Biochemist: The target is a GNAT family N-acetyltransferase from Rhizobium: MTSGYPVHLLRTDDALHAYSLIQVAVPCFSADDWAQVVASADRWTLVSLKDPAGYVRGLAAYRIGIHPIAGRLMDVPIFVTASVIDDVTIAEVLFTSLRRRSIGCDFMRLWGRFPSDFAEMENEDRFCRWDHGLMVRADQKPSPALL

The starting minibinder is: MRFILFNLESLSFEMKKNPEIKEIYEFALKVSKDPSLSDEEKAEKIVDFLKSRGIDPIKVYLDDNGEGSILFKDKNGEEWLLPFDIEFR

This is the structural model for those sequences.
Amino acid sequence: MTSGYPVHLLRTDDALHAYSLIQVAVPCFSADDWAQVVASADRWTLVSLKDPAGYVRGLAAYRIGIHPIAGRLMDVPIFVTASVIDDVTIAEVLFTSLRRRSIGCDFMRLWGRFPSDFAEMENEDRFCRWDHGLMVRADQKPSPALL
Amino acid sequence: MRFILFNLESLSFEMKKNPEIKEIYEFALKVSKDPSLSDEEKAEKIVDFLKSRGIDPIKVYLDDNGEGSILFKDKNGEEWLLPFDIEFR
């Protein structure tokens, strides 16, 4: 349970700080696009990872839907972290949180490139395609003995 | 699974921890972009690449749009769906 960096739903008052991670990784993804992602919490689940000082160090956005081949799919177009170059702990913690949240899905999809805008990430026809990500088998239901 | 493949142009440093999957994905992208290959030829090349690395594919899917994927298990037991024909229309 405790990994040293808790992962929680993104709070509204952290939204601007979280955009700084996106801006560093993908400068062309506009603040307007991010505002639309934040406004779409009924369709997208946003999670953040903060360090002990309260700075957002990881951010992911996902939705769950039905893919014609992959079945129940957790689609993750946004997965960004900030850490030292050779330290992958933050990314591992964030990914582990997503794997746990994927219980009940068949696969998780991680996009092979960042979406160019909000319209691309929410496109329903694109959700049913293969061409923008690699899928890994989603996590299994946890054993009661291991919880 | 240690690392997630984002778009390599966006976030690349997590790829350091999963170089085999990175290589497989990059090969599939290269094959997918080859206009001289049919979807069946793309699948064959990717299957051959996987076998050359000691991985036997579990299943190949083709959809009505000519897009496809290959289900395989890596050496650590993780299952992946690897796309071929990676262009969105």

All structures and outcomes here are computed predictions, unconfirmed by experiment.

What do L5F, F13S, D63M and E67Y do in the first step?

Structural biologist: They give a large predicted loss, with no reliable placement on the target. Binder Leu5, Phe13 and Asp63 had little or no contact, but Glu67 lay against target Trp130 and paired with Arg129. Tyrosine cannot keep that salt bridge, which may contribute.

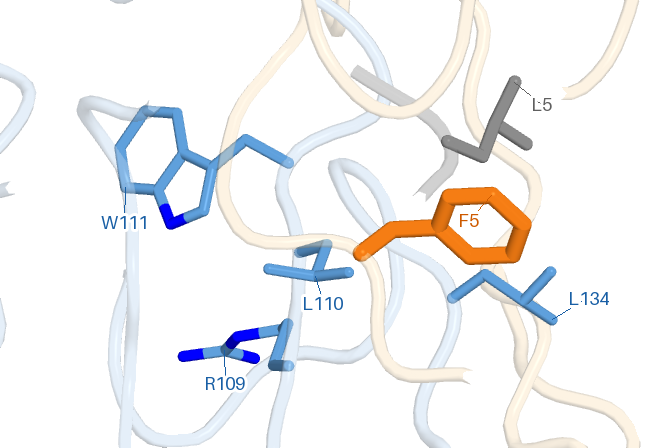
L5F near target Leu110, Trp111 and Leu134, with old side chains gray, new ones orange and target residues blue. Dashes in these pictures mark polar contacts in a single prediction; the discussion ignores those that don't recur across predictions.

Biochemist: And E67S with L81S?

Structural biologist: Together they are predicted to diminish binding sharply, leaving the pose uncertain. Serine cannot form Glu67's salt bridge, and is probably too small and polar to replace binder Leu81, a strand residue nestled among target Ala70, Phe107, Trp130 and Met135.

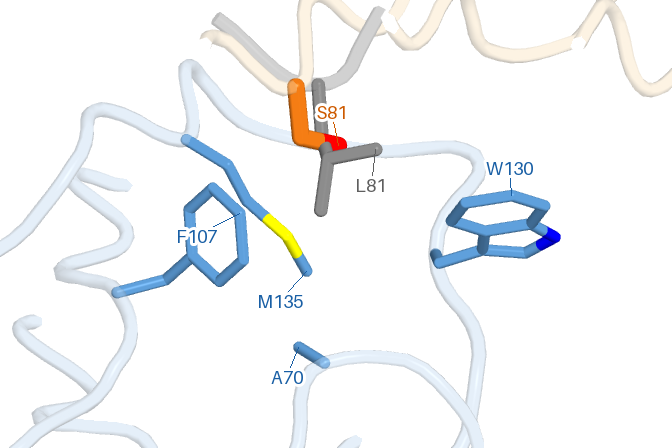
L81S with target Ala70, Phe107, Trp130 and Met135.

Biochemist: What about F6K, S10A, F13Y and S69L?

Structural biologist: This is a far better predicted binder and becomes the running best. Previously without steady contacts, binder helix positions 10 and 13 now engage: Ala10 meets target Val76 and Leu110, and Tyr13 meets Ala91, Glu92 and Phe95. Binder Leu69 adds target Ile69 to its Trp130 contact, while position 6 trades target Phe79 for Ala25. Broader nonpolar packing probably helps, though no substitution can be credited alone.

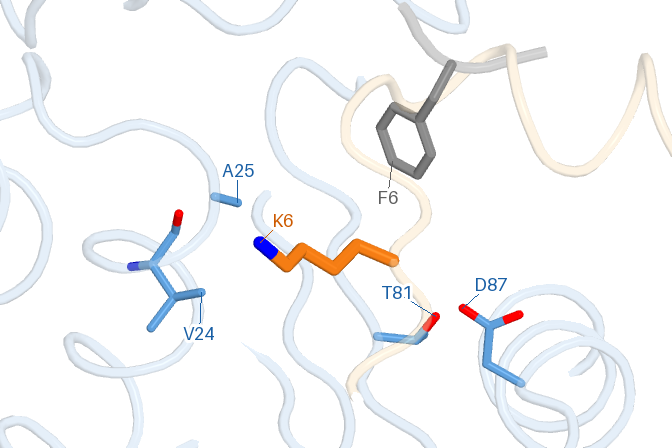
F6K with target Val24, Ala25, Thr81 and Asp87.

Biochemist: From there, how do L11I, Y13F, E14F and L69S fare?

Structural biologist: They are computed to be strongly unfavorable. Binder position 11 keeps target Leu110 but loses Gly112, Leu134 and a backbone hydrogen bond to Trp111. On the same helix, Phe13 loses target Ala91 and Phe95, and Phe14 exchanges Leu110 for Glu92. Binder Ser69 only grazes target Ile69 and Trp130, so both patches seem to loosen.

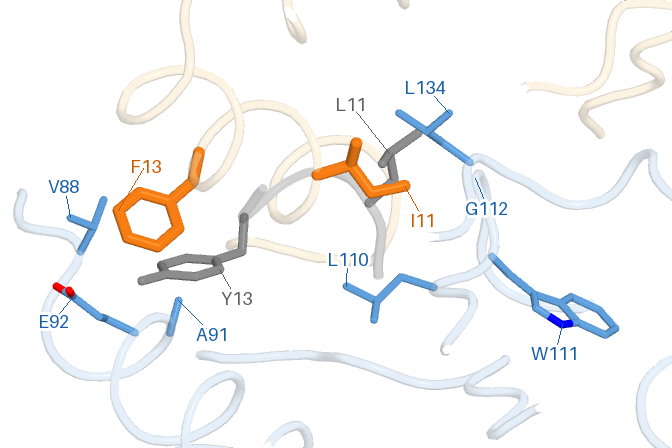
Y13F and L11I with target Ala91, Glu92, Leu110 and Trp111.

Biochemist: What follows from E78L and E79Q?

Structural biologist: A predicted loss. These binder strand positions still touch target Val136 and Arg137, but their salt bridges to Arg99 and Arg137 disappear. Neutral side chains presumably suit these arginines less well.

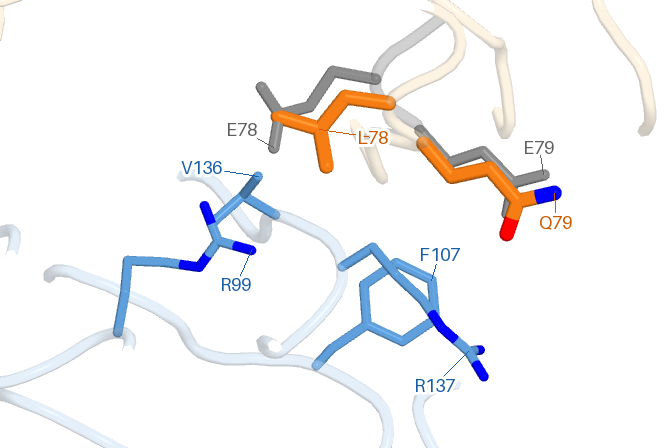
E79Q and E78L with target Arg99, Val136 and Arg137.

Biochemist: And L62M with L82I?

Structural biologist: Predicted binding is essentially unchanged, so the running best stays. Binder position 62 still just brushes target Trp130, and Ile82 rests on target Leu134 as leucine did. Both substitutions preserve hydrophobic character.

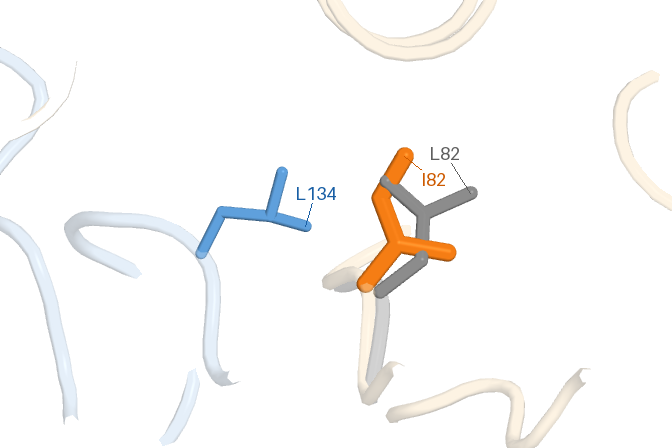
L82I beside target Leu134.

Biochemist: How about A10R and E87V?

Structural biologist: Expect a much weaker binder, in a shifted pose. Binder Arg10 touches target Phe79 and Leu110, but Leu11 loses Leu110, suggesting that the long side chain displaces the helix. In a binder loop, Val87 gives up glutamate's salt bridge to target Arg129 and backbone hydrogen bond to Asp131.

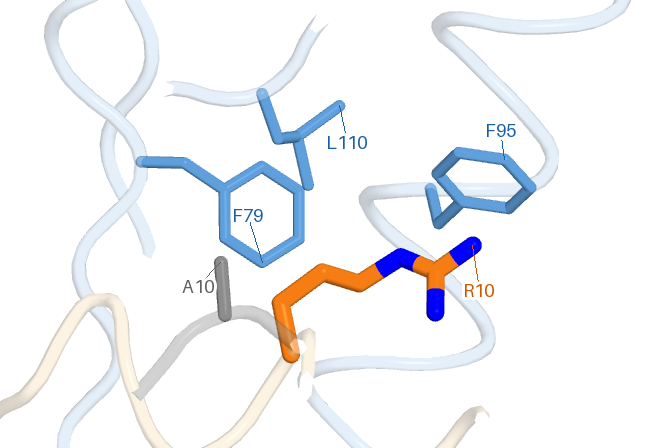
A10R with target Phe79, Phe95 and Leu110.

Biochemist: What happens with E78A and D85P?

Structural biologist: The predicted loss is large. Binder Ala78 reaches neither target Arg99 nor Val136, both of which glutamate contacted. Pro85, like aspartate, hardly meets target Asp131, though it may constrain the binder's loop.

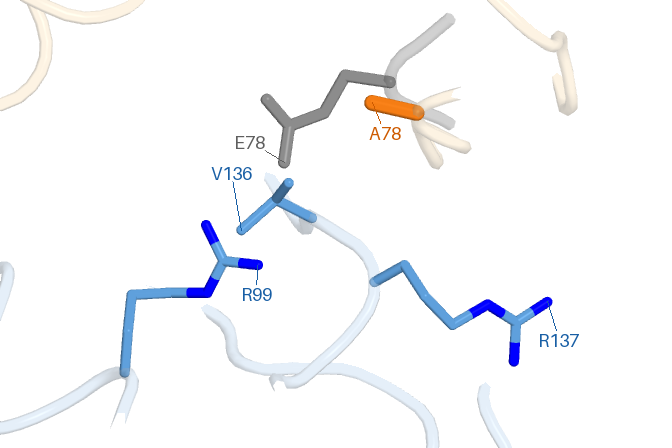
E78A with target Arg99, Val136 and Arg137.

Biochemist: And A10Q, L62F, L81I and D85S?

Structural biologist: They make a far poorer predicted binder, without a dependable pose. Binder positions 62 and 85 were peripheral. Gln10 may crowd target Val76 and Leu110, while Ile81, branching nearer the backbone, may fit poorly against target Ala70, Phe107 and Met135.

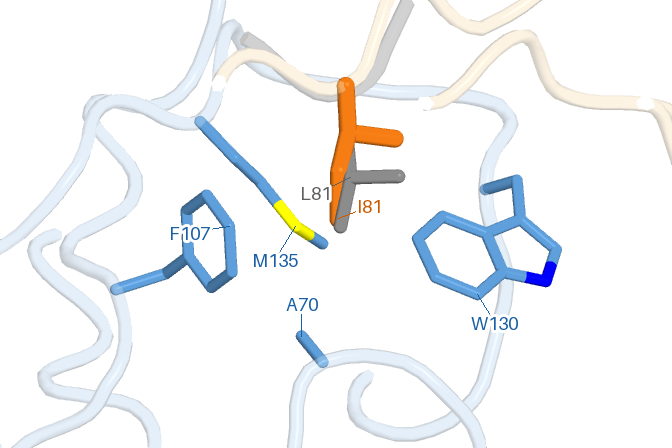
L81I with target Ala70, Phe107, Trp130 and Met135.

Biochemist: What do L5D and L82V bring?

Structural biologist: They are predicted to diminish binding. Binder Asp5 gains a backbone hydrogen bond to target Thr81, which leucine only grazed, and Val82 still contacts target Leu134. The contacts do not explain the loss.

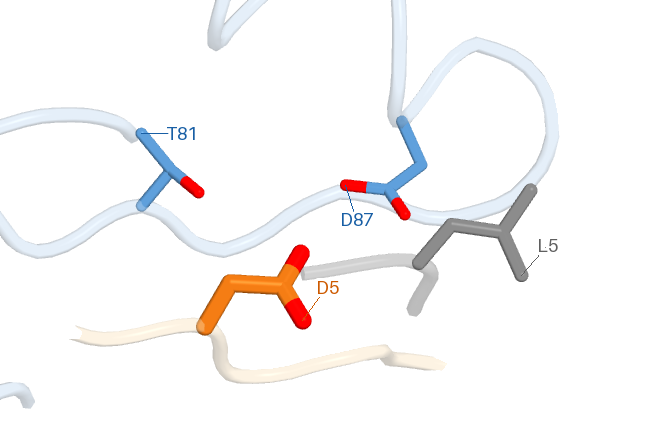
L5D with target Thr81 and Asp87.

Biochemist: And L8V with G68Y?

Structural biologist: That pair is computed to be unfavorable. Binder loop residue Val8 keeps target Ala25, while Tyr68 finds no steady partner. Around target Trp130, binder Tyr61 loses contact and Glu67 changes its hydrogen bonding, so replacing glycine may disturb this patch.

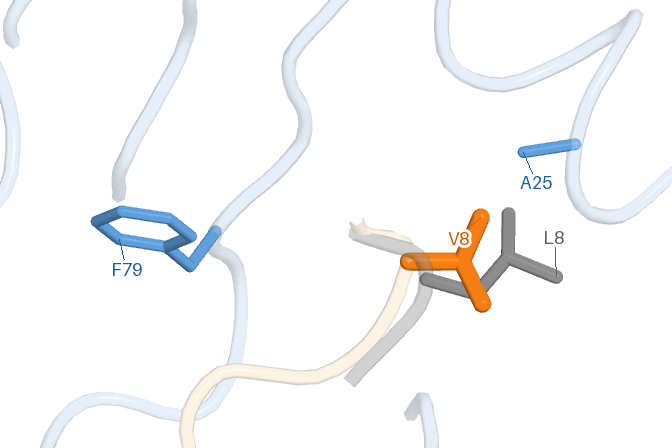
L8V with target Ala25 and Phe79.

Biochemist: How do Y13L and E79Q compare with the running best?

Structural biologist: They bring a steep predicted loss and no settled pose. Leucine lacks the ring that lay against target Ala91, Glu92 and Phe95, and glutamine lacks the charge for target Arg137. E79Q retained a pose alongside E78L, which casts some suspicion on Y13L.

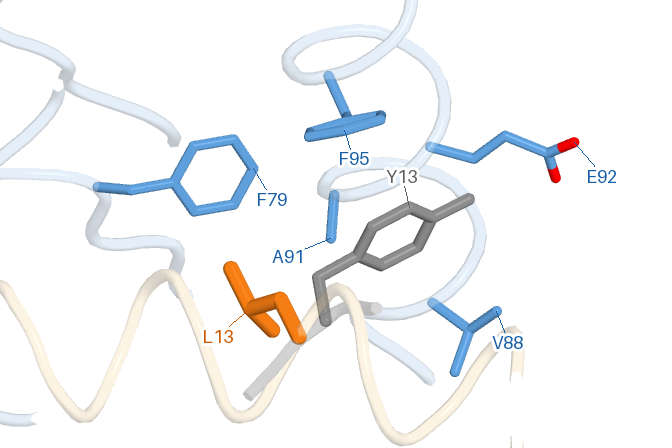
Y13L with target Phe79, Ala91, Glu92 and Phe95.

Biochemist: What about Y25R and L81F?

Structural biologist: The result is expected to be a far weaker binder, with uncertain placement. Arg25 puts a charge where the binder's second helix met hydrophobic target Leu134. Phe81 may be too bulky for leucine's space among target Ala70, Phe107 and Met135.

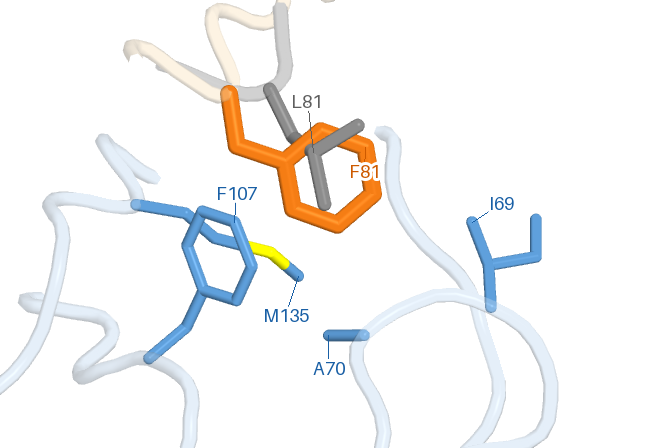
L81F with target Ile69, Ala70, Phe107 and Met135.

Biochemist: And E14L, L69R, L81F and P83A?

Structural biologist: These are predicted to diminish binding greatly, and no convincing pose emerges. Besides enlarging binder position 81, they introduce a charge beside target Ile69 and Trp130 and replace Glu14, which lay against target Phe95 and Leu110. Binder Pro83 made only glancing contacts. The causes cannot be separated.

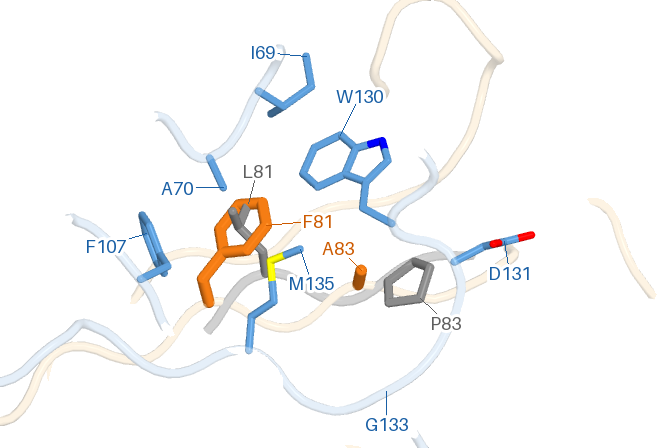
L81F and P83A with target Phe107, Trp130, Asp131 and Met135.

Biochemist: What comes of F3Y and E87L?

Structural biologist: A poorer predicted binder. Binder position 3 moves from target Val84 to Arg57, while Leu87 loses glutamate's links to target Arg129 and Asp131. Valine lost them too, suggesting that hydrophobic residues suit this polar spot badly.

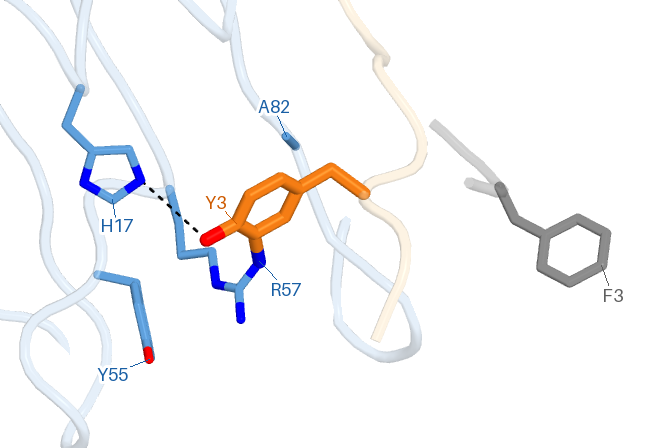
F3Y with target His17, Tyr55, Arg57 and Ala82.

Biochemist: And F3R with E9S?

Structural biologist: They are predicted to boost binding, giving a new running best. Binder Arg3 only skims target Ser83 and Val84. Loop residue Ser9 keeps glutamate's contacts with target Gly112 and Arg113 and adds hydrogen bonds to the backbones of Phe79 and Gly112. Its small size may let the loop settle closer, though F3R could also contribute.

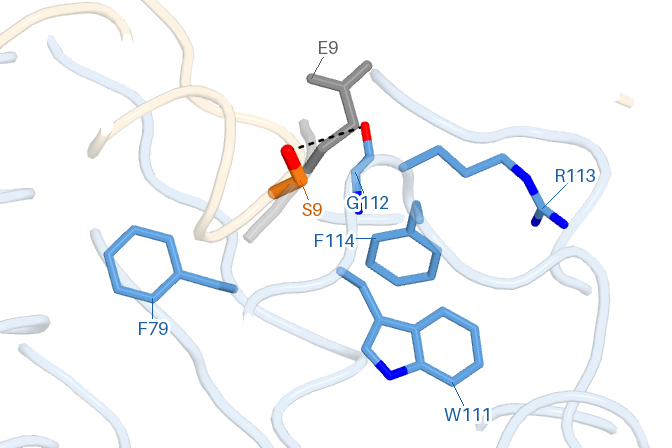
E9S with target Phe79, Gly112 and Arg113.

Biochemist: On that design, what do A10D, K17N, L69E and E78D do?

Structural biologist: They are computed to be highly unfavorable, with no trustworthy pose. Binder Asp10 would bring a charge against target Phe79 and Leu110, as would Glu69 against Ile69 and Trp130, and burying charge is costly. The shorter Asp78 may miss target Arg99. Binder Lys17 had scarcely touched target Phe95.

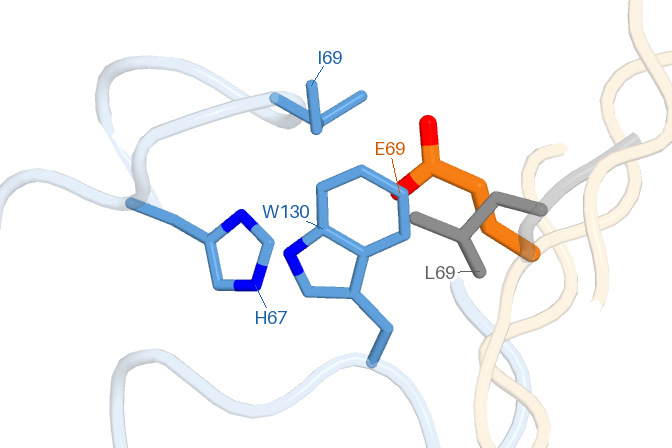
L69E with target His67, Ile69 and Trp130.

Biochemist: Which design comes out best overall?

Structural biologist: The one carrying F3R, F6K, E9S, S10A, F13Y and S69L, a far better predicted binder than the start, with a confidently modelled interface: MRRILKNLSALSYEMKKNPEIKEIYEFALKVSKDPSLSDEEKAEKIVDFLKSRGIDPIKVYLDDNGEGLILFKDKNGEEWLLPFDIEFR

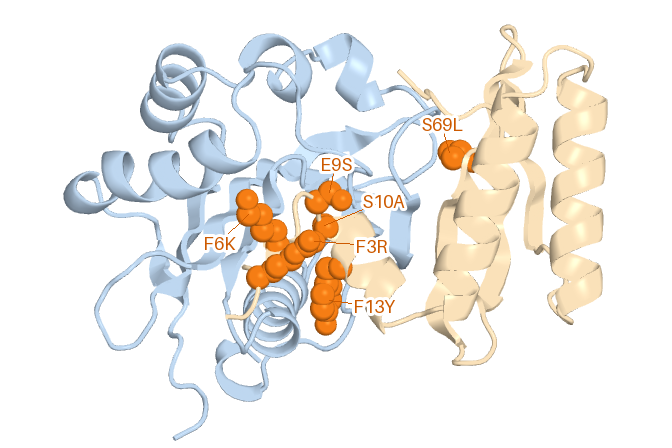
The whole final complex, with the target pale blue, the binder pale orange and side chains that differ from the start as orange spheres.

Biochemist: So what does this target want from a binder?

Structural biologist: The predictions favor two packed patches supported by backbone hydrogen bonds, though substitutions came in groups, so individual preferences are inferences.

In one patch, the binder's first helix covers target Phe79, Ala91, Phe95 and Leu110, with a small Ala10, hydrophobic Leu11 and aromatic Tyr13. Just before it, Ser9 bonds to the target's backbone, and binder residues 5 and 7 pair with target Ser83 and Thr81.

In the other, binder Glu79 and Leu81 make backbone bonds to target Arg137 and Met135. The favored side chains are leucine at 81 against target Phe107, leucine at 69 against target Ile69 and Trp130, and Tyr25, Trp80 and leucine or isoleucine at 82 around target Leu134. Binder Glu78 and Glu79 complement target Arg99 and Arg137, and glutamates at 67 and 87 also look worth keeping.

The predictions argue against bulk or charge at binder position 10, polar or charged residues at 69, reshaping Leu81 or Tyr13, and neutralizing the glutamates that face the target's arginines.